Scientist: The target is a bacterial histidine phosphatase family protein: MPAIEVRRHTMRTPGGNHLDQSGVTLARLVGANLGPFSMVVTSPVTRAYETALAMGFAVDRTDAHLGLIPDVVDHGVTWNAGFAEWARASHSEPAVARYCTVLHDWCAKVASALPGDETALLISHGGVVEAIAVGCMRNADPGEVHAWGGAVRYTEGVRLTFDTHTRQFTGCAVIRVEEAPPDR

The starting nanobody, numbered sequentially along its chain, is: DVQLVESGGGLVHPGGSLRLSCAASGRPLSTYSVGWFRQAPGKDREFVAAIIRGGDNTYYADSVQGRFTISRDNDKNSVYLQMNSLKPEDTAVYYCAAGRSYDDDLGEEDFKYWGRGTQVTVSS

In silico complex, binder last:
């Protein structure tokens, strides 16, 4: 099955736009065991773009869907609240529900365009990773979502498997990185 | 959704002090991370200080640490930058900016709303 691997960017200089050295080092460590990817897409935000490069991958394009969470969505859910809170908000907050649907539709297009059983790497932000997982796994029950755990940390993410026959996402595996520092 | 207006800039001698204000309308600033950035002529805009939404966590550029203090007054929907021990190299246009990231790494790209800036000049 084709898949998408969606990851949060690595660390950057406080107050700056560029990765710091610890961020580069973590991204290289994580990237050394990844791939191959037939497609690499990042948020247009500098730290996400640089994360893909530091992981060792050329970037095919940037896309605003992977960018920062829109204000109307952020008013309905705190970005770092974790998967369960994103799932809850997607049922109770219309702006969050719409955002998760837009992300699902975009991710399905990406996955549908992959040849064979290949994988796309998507570099995005905390909150966006959770929104993608919740949006793509629409039929996951609350217990399954709760088991996905807390908000993703730097370089962490999800791997979503896509069934090209049914055109549905069929699995979500949360990717944790032991070396990832907590948010500051 | 939020509009920001800076004030309090001016001319001051080295070693002097200024207090910049950033007044917001439209939305409560308490729900935003607020940063100060500055741009000297011919230089890139650089981070000065930030206060994180949801609390009182603050961050400072190394060049201003110990001299500048950022603070928030939710009743006045305002953020302040107290600038002490001013040096000629602090001369710049100072911008207030607001964003919704809880990420402690507050870069220029994280801020969606910007004021027009206020000039600070430090000279003898």
């Amino acid at each position: 099955m084709p898949a998408i691997e969606v990851r949060r960017h690595t660390m950057r200089t406080p107050g700056g736009n560029h990765l710091d050295q610890s961020g580069v080092t973590l991204a290289r460590l994580v990237g050394a065991n990844l791939g191959p990817f037939s497609m690499v897409v990042t948020s247009p935000v500098t730290r996400a773009y640089e994360t893909a490069l530091a992981m060792g991958f050329a970037v095919d394009r940037t896309d605003a869907h992977l960018g920062l969470i829109p204000d109307v969505v952020d008013h309905g859910v705190t970005w770092n609240a974790g998967f369960a809170e994103w799932a809850r908000a997607s049922h109770s907050e219309p702006a969050v529900a719409r955002y998760c649907t837009v992300l699902h539709d975009w991710c399905a297009k990406v996955a549908s365009a992959l040849p064979g059983d290949e994988t796309a790497l998507l570099i995005s932000h905390g909150g966006v990773v959770e929104a993608i997982a919740v949006g793509c796994m629409r039929n996951a029950d609350p217990g399954e979502v709760h088991a996905w755990g807390g908000a993703v940390r730097y370089t962490e993410g999800v791997r979503l498997t896509f069934d090209t026959h049914t055109r549905q996402f069929t699995g979500c595996a949360v990717i944790r990185v032991e070396e990832a520092p907590p948010d500051r | 959704d939020v509009q920001l207006v800076e004030s309090g800039g001016g001319l001051v001698h080295p070693g002097g002090s200024l207090r910049l204000s950033c007044a917001a309308s439209g939305r409560p600033l308490s729900t935003y991370s607020v940063g100060w950035f500055r741009q000297a002529p011919g230089k890139d805009r650089e981070f000065v200080a930030a206060i994180i939404r949801g609390g009182d966590n603050t961050y400072y550029a190394d060049s201003v640490q110990g001299r500048f203090t950022i603070s928030r007054d939710n009743d006045k929907n305002s953020v302040y930058l107290q600038m002490n021990s001013l040096k000629p190299e602090d001369t710049a246009v100072y911008y207030c900016a607001a964003g919704r990231s809880y990420d402690d790494d507050l870069g220029e790209e994280d801020f969606k709303y910007w004021g027009r800036g206020t000039q600070v000049t430090v000279s003898s």

All structures and binding changes here come from prediction, not from the lab.

Explain what the binder mutations p.Tyr32Asp and p.Glu109Lys do to binding.

Colleague: They are predicted to impair it severely, leaving no reliable pose. Tyr32 in CDR1 only grazes target Asp71, but Glu109 in CDR3 hydrogen-bonds to target Asn17 and Thr46 and rests against Val45. Reversing its charge may disrupt that site, though Asp32 could also repel target Asp71. The starting design remains the template, our best so far.

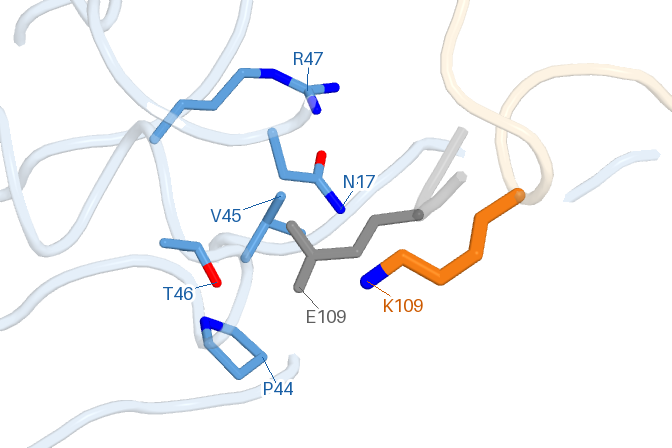
The p.Glu109Lys site near target Asn17, Val45 and Thr46, with the old side chain gray, the new one orange and target residues blue. In every panel, a dashed line is a polar contact in that particular model; the description keeps to bonds found in a majority of the models.

Scientist: Consider p.Asp103Phe, p.Gly107Gln and p.Asp110Phe, all in CDR3. Do they raise, lower or preserve binding?

Colleague: They lower predicted binding sharply, and no convincing complex forms. Binder Asp110 makes salt bridges with target Arg12 and Arg47, Asp103 lies near target Arg8, and Gly107 skirts the target loop around Gly15. Trading acids for aromatic rings probably suits this basic patch poorly, but the three effects can't be separated.

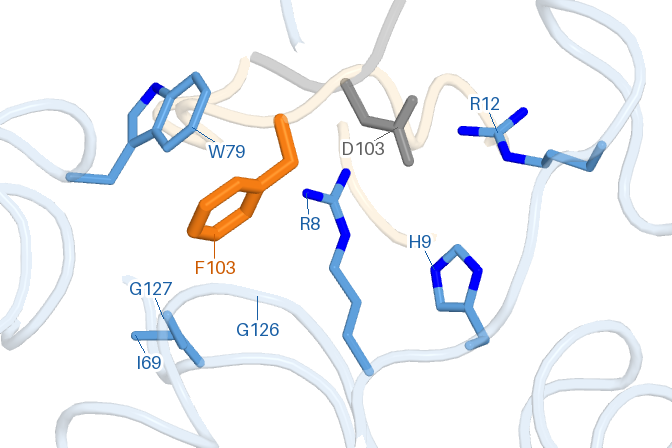
The p.Asp103Phe site with target Arg8, His9, Arg12 and Trp79.

Scientist: Assess whether p.Tyr32Phe damages binding.

Colleague: It doesn't; predicted binding is about the same. Without the hydroxyl, the faint contact with target Asp71 fades, suggesting it matters little. Elsewhere, binder Asp103 gains a salt bridge with target Arg8, and binder Tyr102 leaves target Thr78. The template keeps Tyr32.

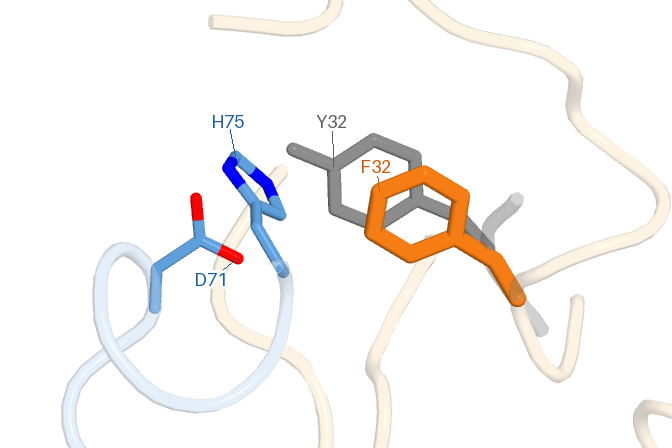
The p.Tyr32Phe site with target Asp71 and His75.

Scientist: What do p.Arg53Gly and p.Gly107Ser do?

Colleague: They greatly weaken predicted binding, and the binder's placement becomes uncertain. Arg53 in CDR2 forms a salt bridge with target Asp74, which glycine cannot. Ser107 also adds a side chain beside the target's Gly15 loop. Either could contribute, and neither is kept.

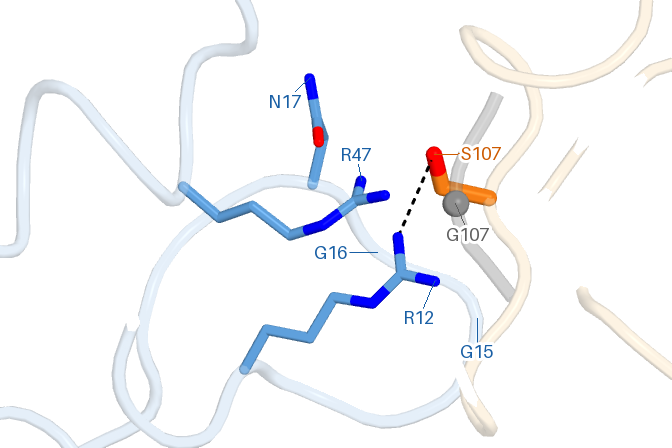
The p.Gly107Ser site with target Arg12, Gly15, Gly16 and Asn17.

Scientist: Does p.Gly107Asp alone raise, lower or preserve binding?

Colleague: It lowers it in the prediction, with no dependable pose. Binder Gly107 only brushes target Arg12, Gly15, Gly16 and Asn17. I infer that there is little room here, or that CDR3 needs a backbone shape that glycine adopts most easily. Gly107 stays.

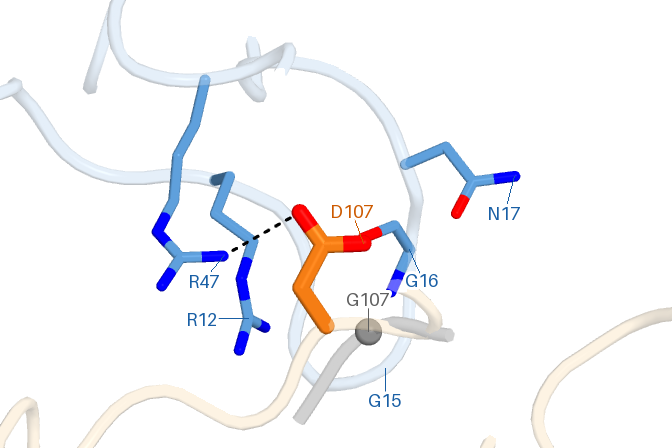
The p.Gly107Asp site with target Arg12, Gly15, Gly16 and Asn17.

Scientist: Is p.Asp105Leu, in CDR3, damaging?

Colleague: It isn't; predicted binding improves. The backbone hydrogen bond to target Arg12 survives, while the packing shifts from Arg12 to Pro14, whose nonpolar ring may suit an uncharged neighbor. Binder Ser101 gains a backbone hydrogen bond to target Trp79 and binder Asp103 pairs with target Arg8, although Tyr102 loses target Thr78. This variant becomes the template.

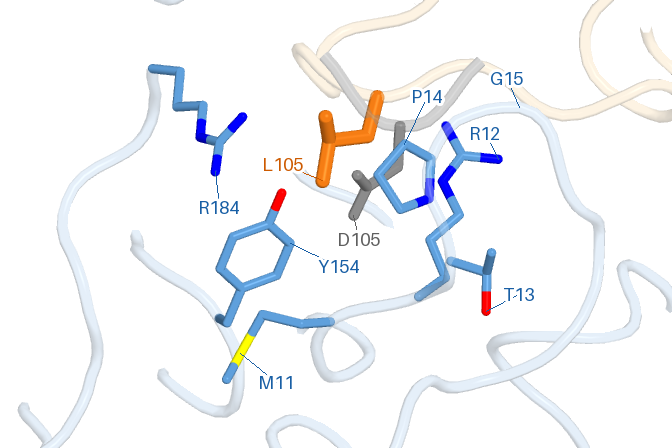
The p.Asp105Leu site with target Arg12, Thr13 and Pro14.

Scientist: Explain the effect of p.Tyr32Leu, p.Asn57Gly and p.Glu109Ile.

Colleague: Predicted binding falls steeply, and no clear pose emerges. Binder Tyr32 lightly touches target Asp71 and His75, and Asn57 in CDR2 just reaches target Arg184. Glu109 has the most to lose, since isoleucine's side chain cannot hydrogen-bond to target Thr46. That makes it my suspect, unproven, and the template stands.

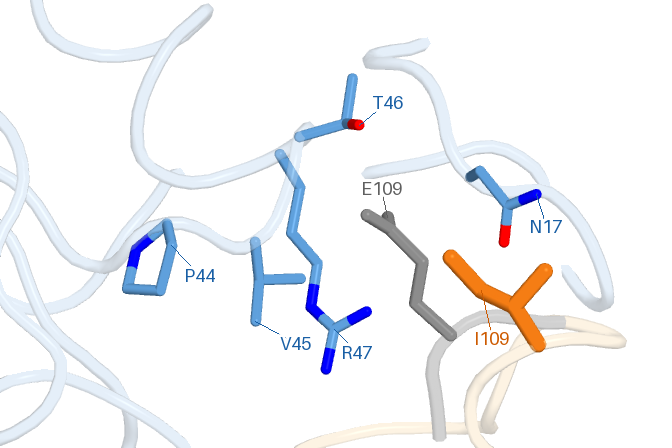
The p.Glu109Ile site with target Asn17, Val45 and Thr46.

Scientist: Consider p.Tyr102Ile with p.Glu108Arg, both in CDR3. Which way does binding go?

Colleague: Far down, as modelled. Binder Tyr102 nestles against target Ile69, Asn80, Gly126 and Gly127, whereas isoleucine reaches only Trp79 and Gly126. Binder Ser101 loses its bond to Trp79, though Ile52 now leans on that residue. Arg108 retains the backbone bond to target Asn17 but reverses a charge near a basic region. Poorer pocket filling and repulsion are both plausible, and neither mutation is kept.

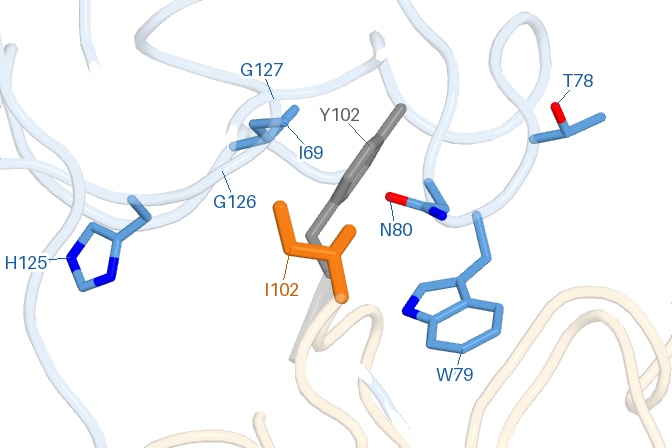
The p.Tyr102Ile site with target Ile69, Trp79, Asn80, Gly126 and Gly127.

Scientist: Assess whether p.Tyr59Arg, p.Leu105Tyr and p.Gly107Asp damage binding.

Colleague: They do; predicted binding suffers badly, with no settled pose. Asp107 was already unfavorable alone. In addition, Arg59 in CDR2 puts a positive charge where tyrosine skims target Pro14 and Arg184, and Tyr105 brings extra bulk beside Pro14. Their shares are unknown, and the template is unchanged.

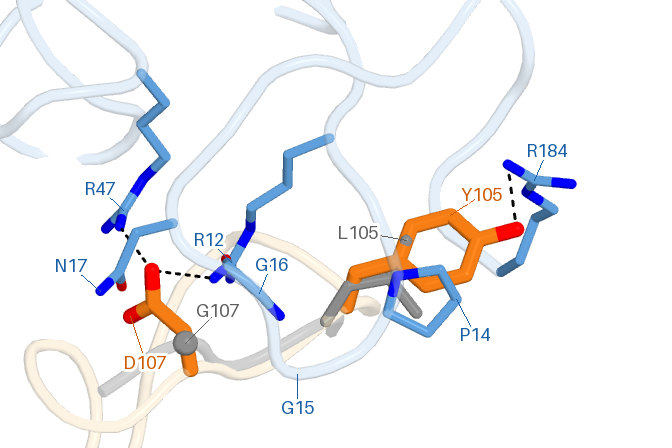
The p.Leu105Tyr and p.Gly107Asp sites with target Arg12, Pro14, Gly15 and Asn17.

Scientist: What happens with p.Tyr32Thr, p.Tyr102Leu and p.Glu108Tyr?

Colleague: Binding is predicted to be much weaker, without a trustworthy pose. Binder position 102 again loses the ring that sits by target Ile69, position 108 again loses its acid near target Asn17, and peripheral position 32 shrinks. Since 102 and 108 change together both times, I can't tell which matters more. All three are dropped.

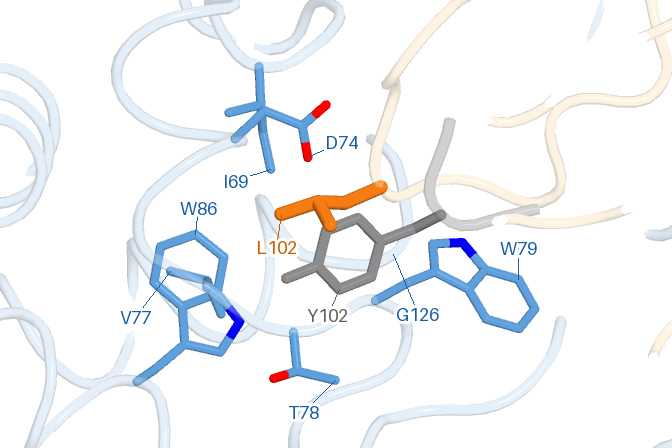
The p.Tyr102Leu site with target Ile69, Val77, Trp79 and Trp86.

Scientist: Do p.Arg53Ser and p.Ser101Asp raise, lower or preserve binding?

Colleague: They lower predicted binding. Ser53 gives up arginine's salt bridge to target Asp74 and its packing on Trp79. Asp101 in CDR3 keeps the backbone bond to Trp79, but neighboring Tyr102 slips off target Asn80, Gly126 and Gly127. Removing a positive charge and adding a negative one near Asp74 probably both count against it, so the template holds.

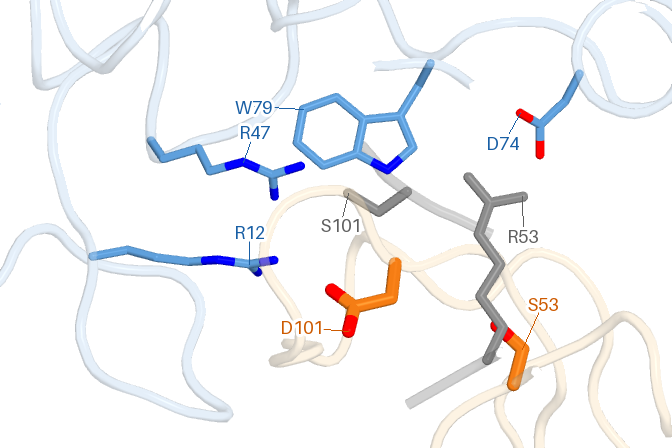
The p.Ser101Asp and p.Arg53Ser sites with target Arg12, Arg47, Asp74 and Trp79.

Scientist: Does p.Tyr102Phe alone do any harm?

Colleague: It doesn't; computed binding is stable. The ring keeps target Ile69, Asn80 and Gly127, leaves Gly126, and picks up Val77, Trp79 and Trp86. This largely hydrophobic pocket seems to accept either ring, with no need for the hydroxyl. With no clear gain, the template retains Tyr102.

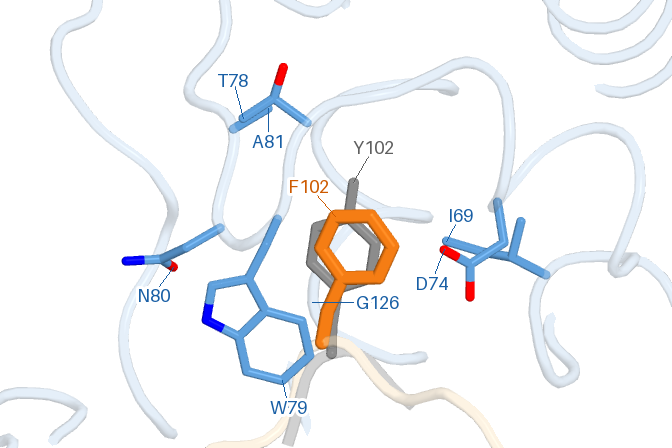
The p.Tyr102Phe site with target Ile69, Trp79, Asn80 and Gly126.

Scientist: Explain what p.Arg53Gly, p.Tyr102Phe and p.Leu105Asp do together.

Colleague: They impair predicted binding. Gly53 makes a backbone hydrogen bond to target Trp79 but forfeits the Asp74 salt bridge, and binder Ser101 loses its own bond to Trp79. Asp105 trades packing on target Pro14 for salt bridges with Arg12 and Arg184, while Phe102 still occupies the pocket. Phe102 was neutral alone and leucine outperformed aspartate at 105, so suspicion falls on 53 and 105. New salt bridges don't guarantee a gain, and this variant is set aside.

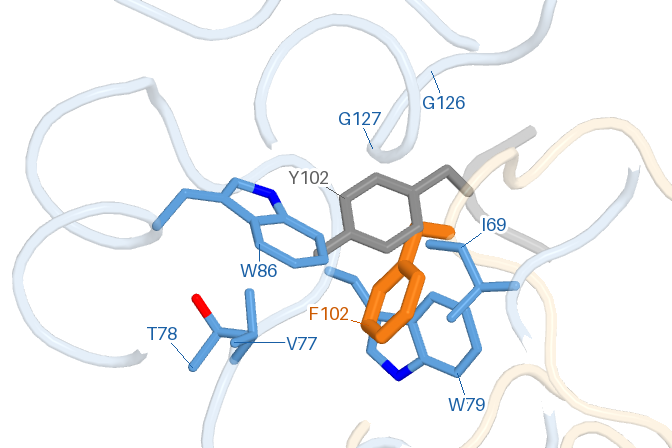
The p.Tyr102Phe site with target Ile69, Val77, Trp79 and Trp86.

Scientist: Consider p.Gly55Ser with p.Leu105Asn. Is binding raised, lowered or preserved?

Colleague: Raised, according to the prediction. Position 55 in CDR2 makes no lasting contact either way. Asn105 keeps the backbone bond to target Arg12 and the packing on Pro14, and adds a side-chain hydrogen bond to Arg12. Binder Asp104 exchanges a hydrogen bond to target Arg184 for one to Tyr154. A neutral amide may suit both the proline and the arginine, though Ser55 could help indirectly. Both mutations enter the template.

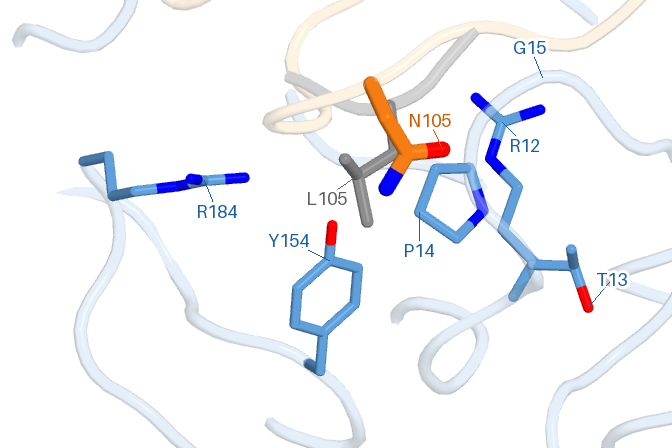
The p.Leu105Asn site with target Arg12, Pro14, Tyr154 and Arg184.

Scientist: Assess whether p.Ser101Met, p.Tyr102Phe and p.Phe111Ala, all in CDR3, damage binding.

Colleague: They don't; predicted binding improves greatly. Phe102 loses tyrosine's hydrogen bond to target Asp74 but packs broadly, against Ile69, Asp74, Val77, Trp79, Trp86, Gly126, Gly127 and Arg184. Met101 loses the backbone bond to Trp79 and makes only glancing contacts, and position 111 has no steady contact before or after. Binder Arg27 replaces Tyr32 in hydrogen-bonding to target His75, and binder Asp103 swaps target His9 and Arg47 for Tyr154. Phe102 alone was neutral on an earlier template, so the contacts don't fully explain the gain; CDR3 may settle differently. All three are kept.

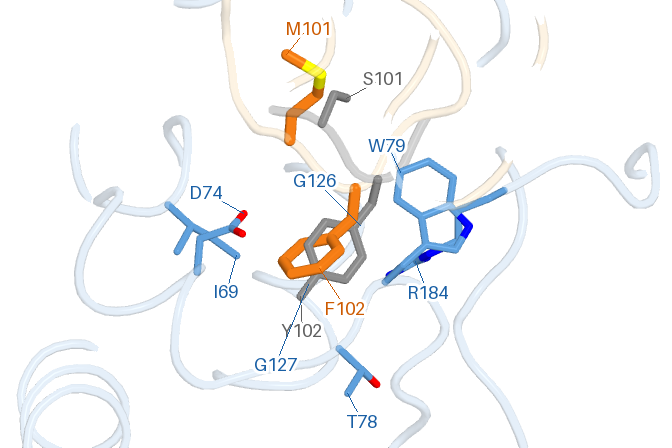
The p.Tyr102Phe and p.Ser101Met sites with target Ile69, Asp74, Trp79 and Arg184.

Scientist: Which design is best overall?

Colleague: That last variant, predicted to bind far better than the start. It carries p.Gly55Ser, p.Ser101Met, p.Tyr102Phe, p.Asp105Asn and p.Phe111Ala: DVQLVESGGGLVHPGGSLRLSCAASGRPLSTYSVGWFRQAPGKDREFVAAIIRGSDNTYYADSVQGRFTISRDNDKNSVYLQMNSLKPEDTAVYYCAAGRMFDDNLGEEDAKYWGRGTQVTVSS

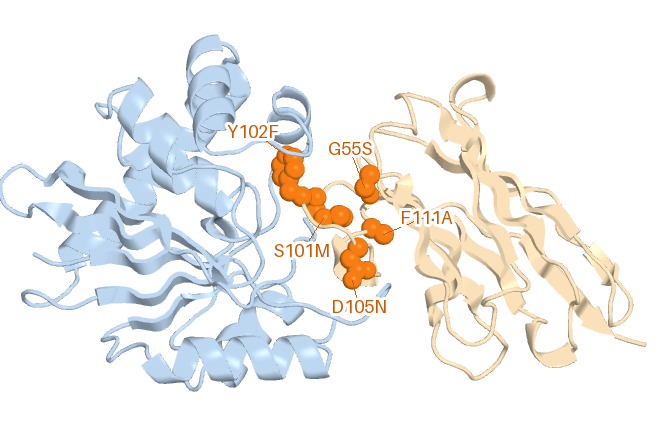
The final complex, with the target pale blue, the binder pale orange and side chains that differ from the start as orange spheres.

Scientist: So what does this target want from a binder?

Colleague: The predictions favor an interface carried mainly by CDR3. An aromatic ring at binder position 102 fills the pocket around target Ile69, Val77, Trp79 and Trp86. Acids at 103 and 110 meet target Arg8, Arg12 and Arg47, and Glu109 hydrogen-bonds to Thr46. Binder Arg53 and Arg100 pair with target Asp74, while Lys112 and Tyr113 engage Asp71. Position 105 favors an uncharged, medium-sized side chain beside target Pro14, and 107 favors glycine.

They disfavor aspartate at 107 and, on evidence from combined mutations only, removing Arg53, putting an aliphatic residue at 102, or replacing the acids at 103 and 108 to 110.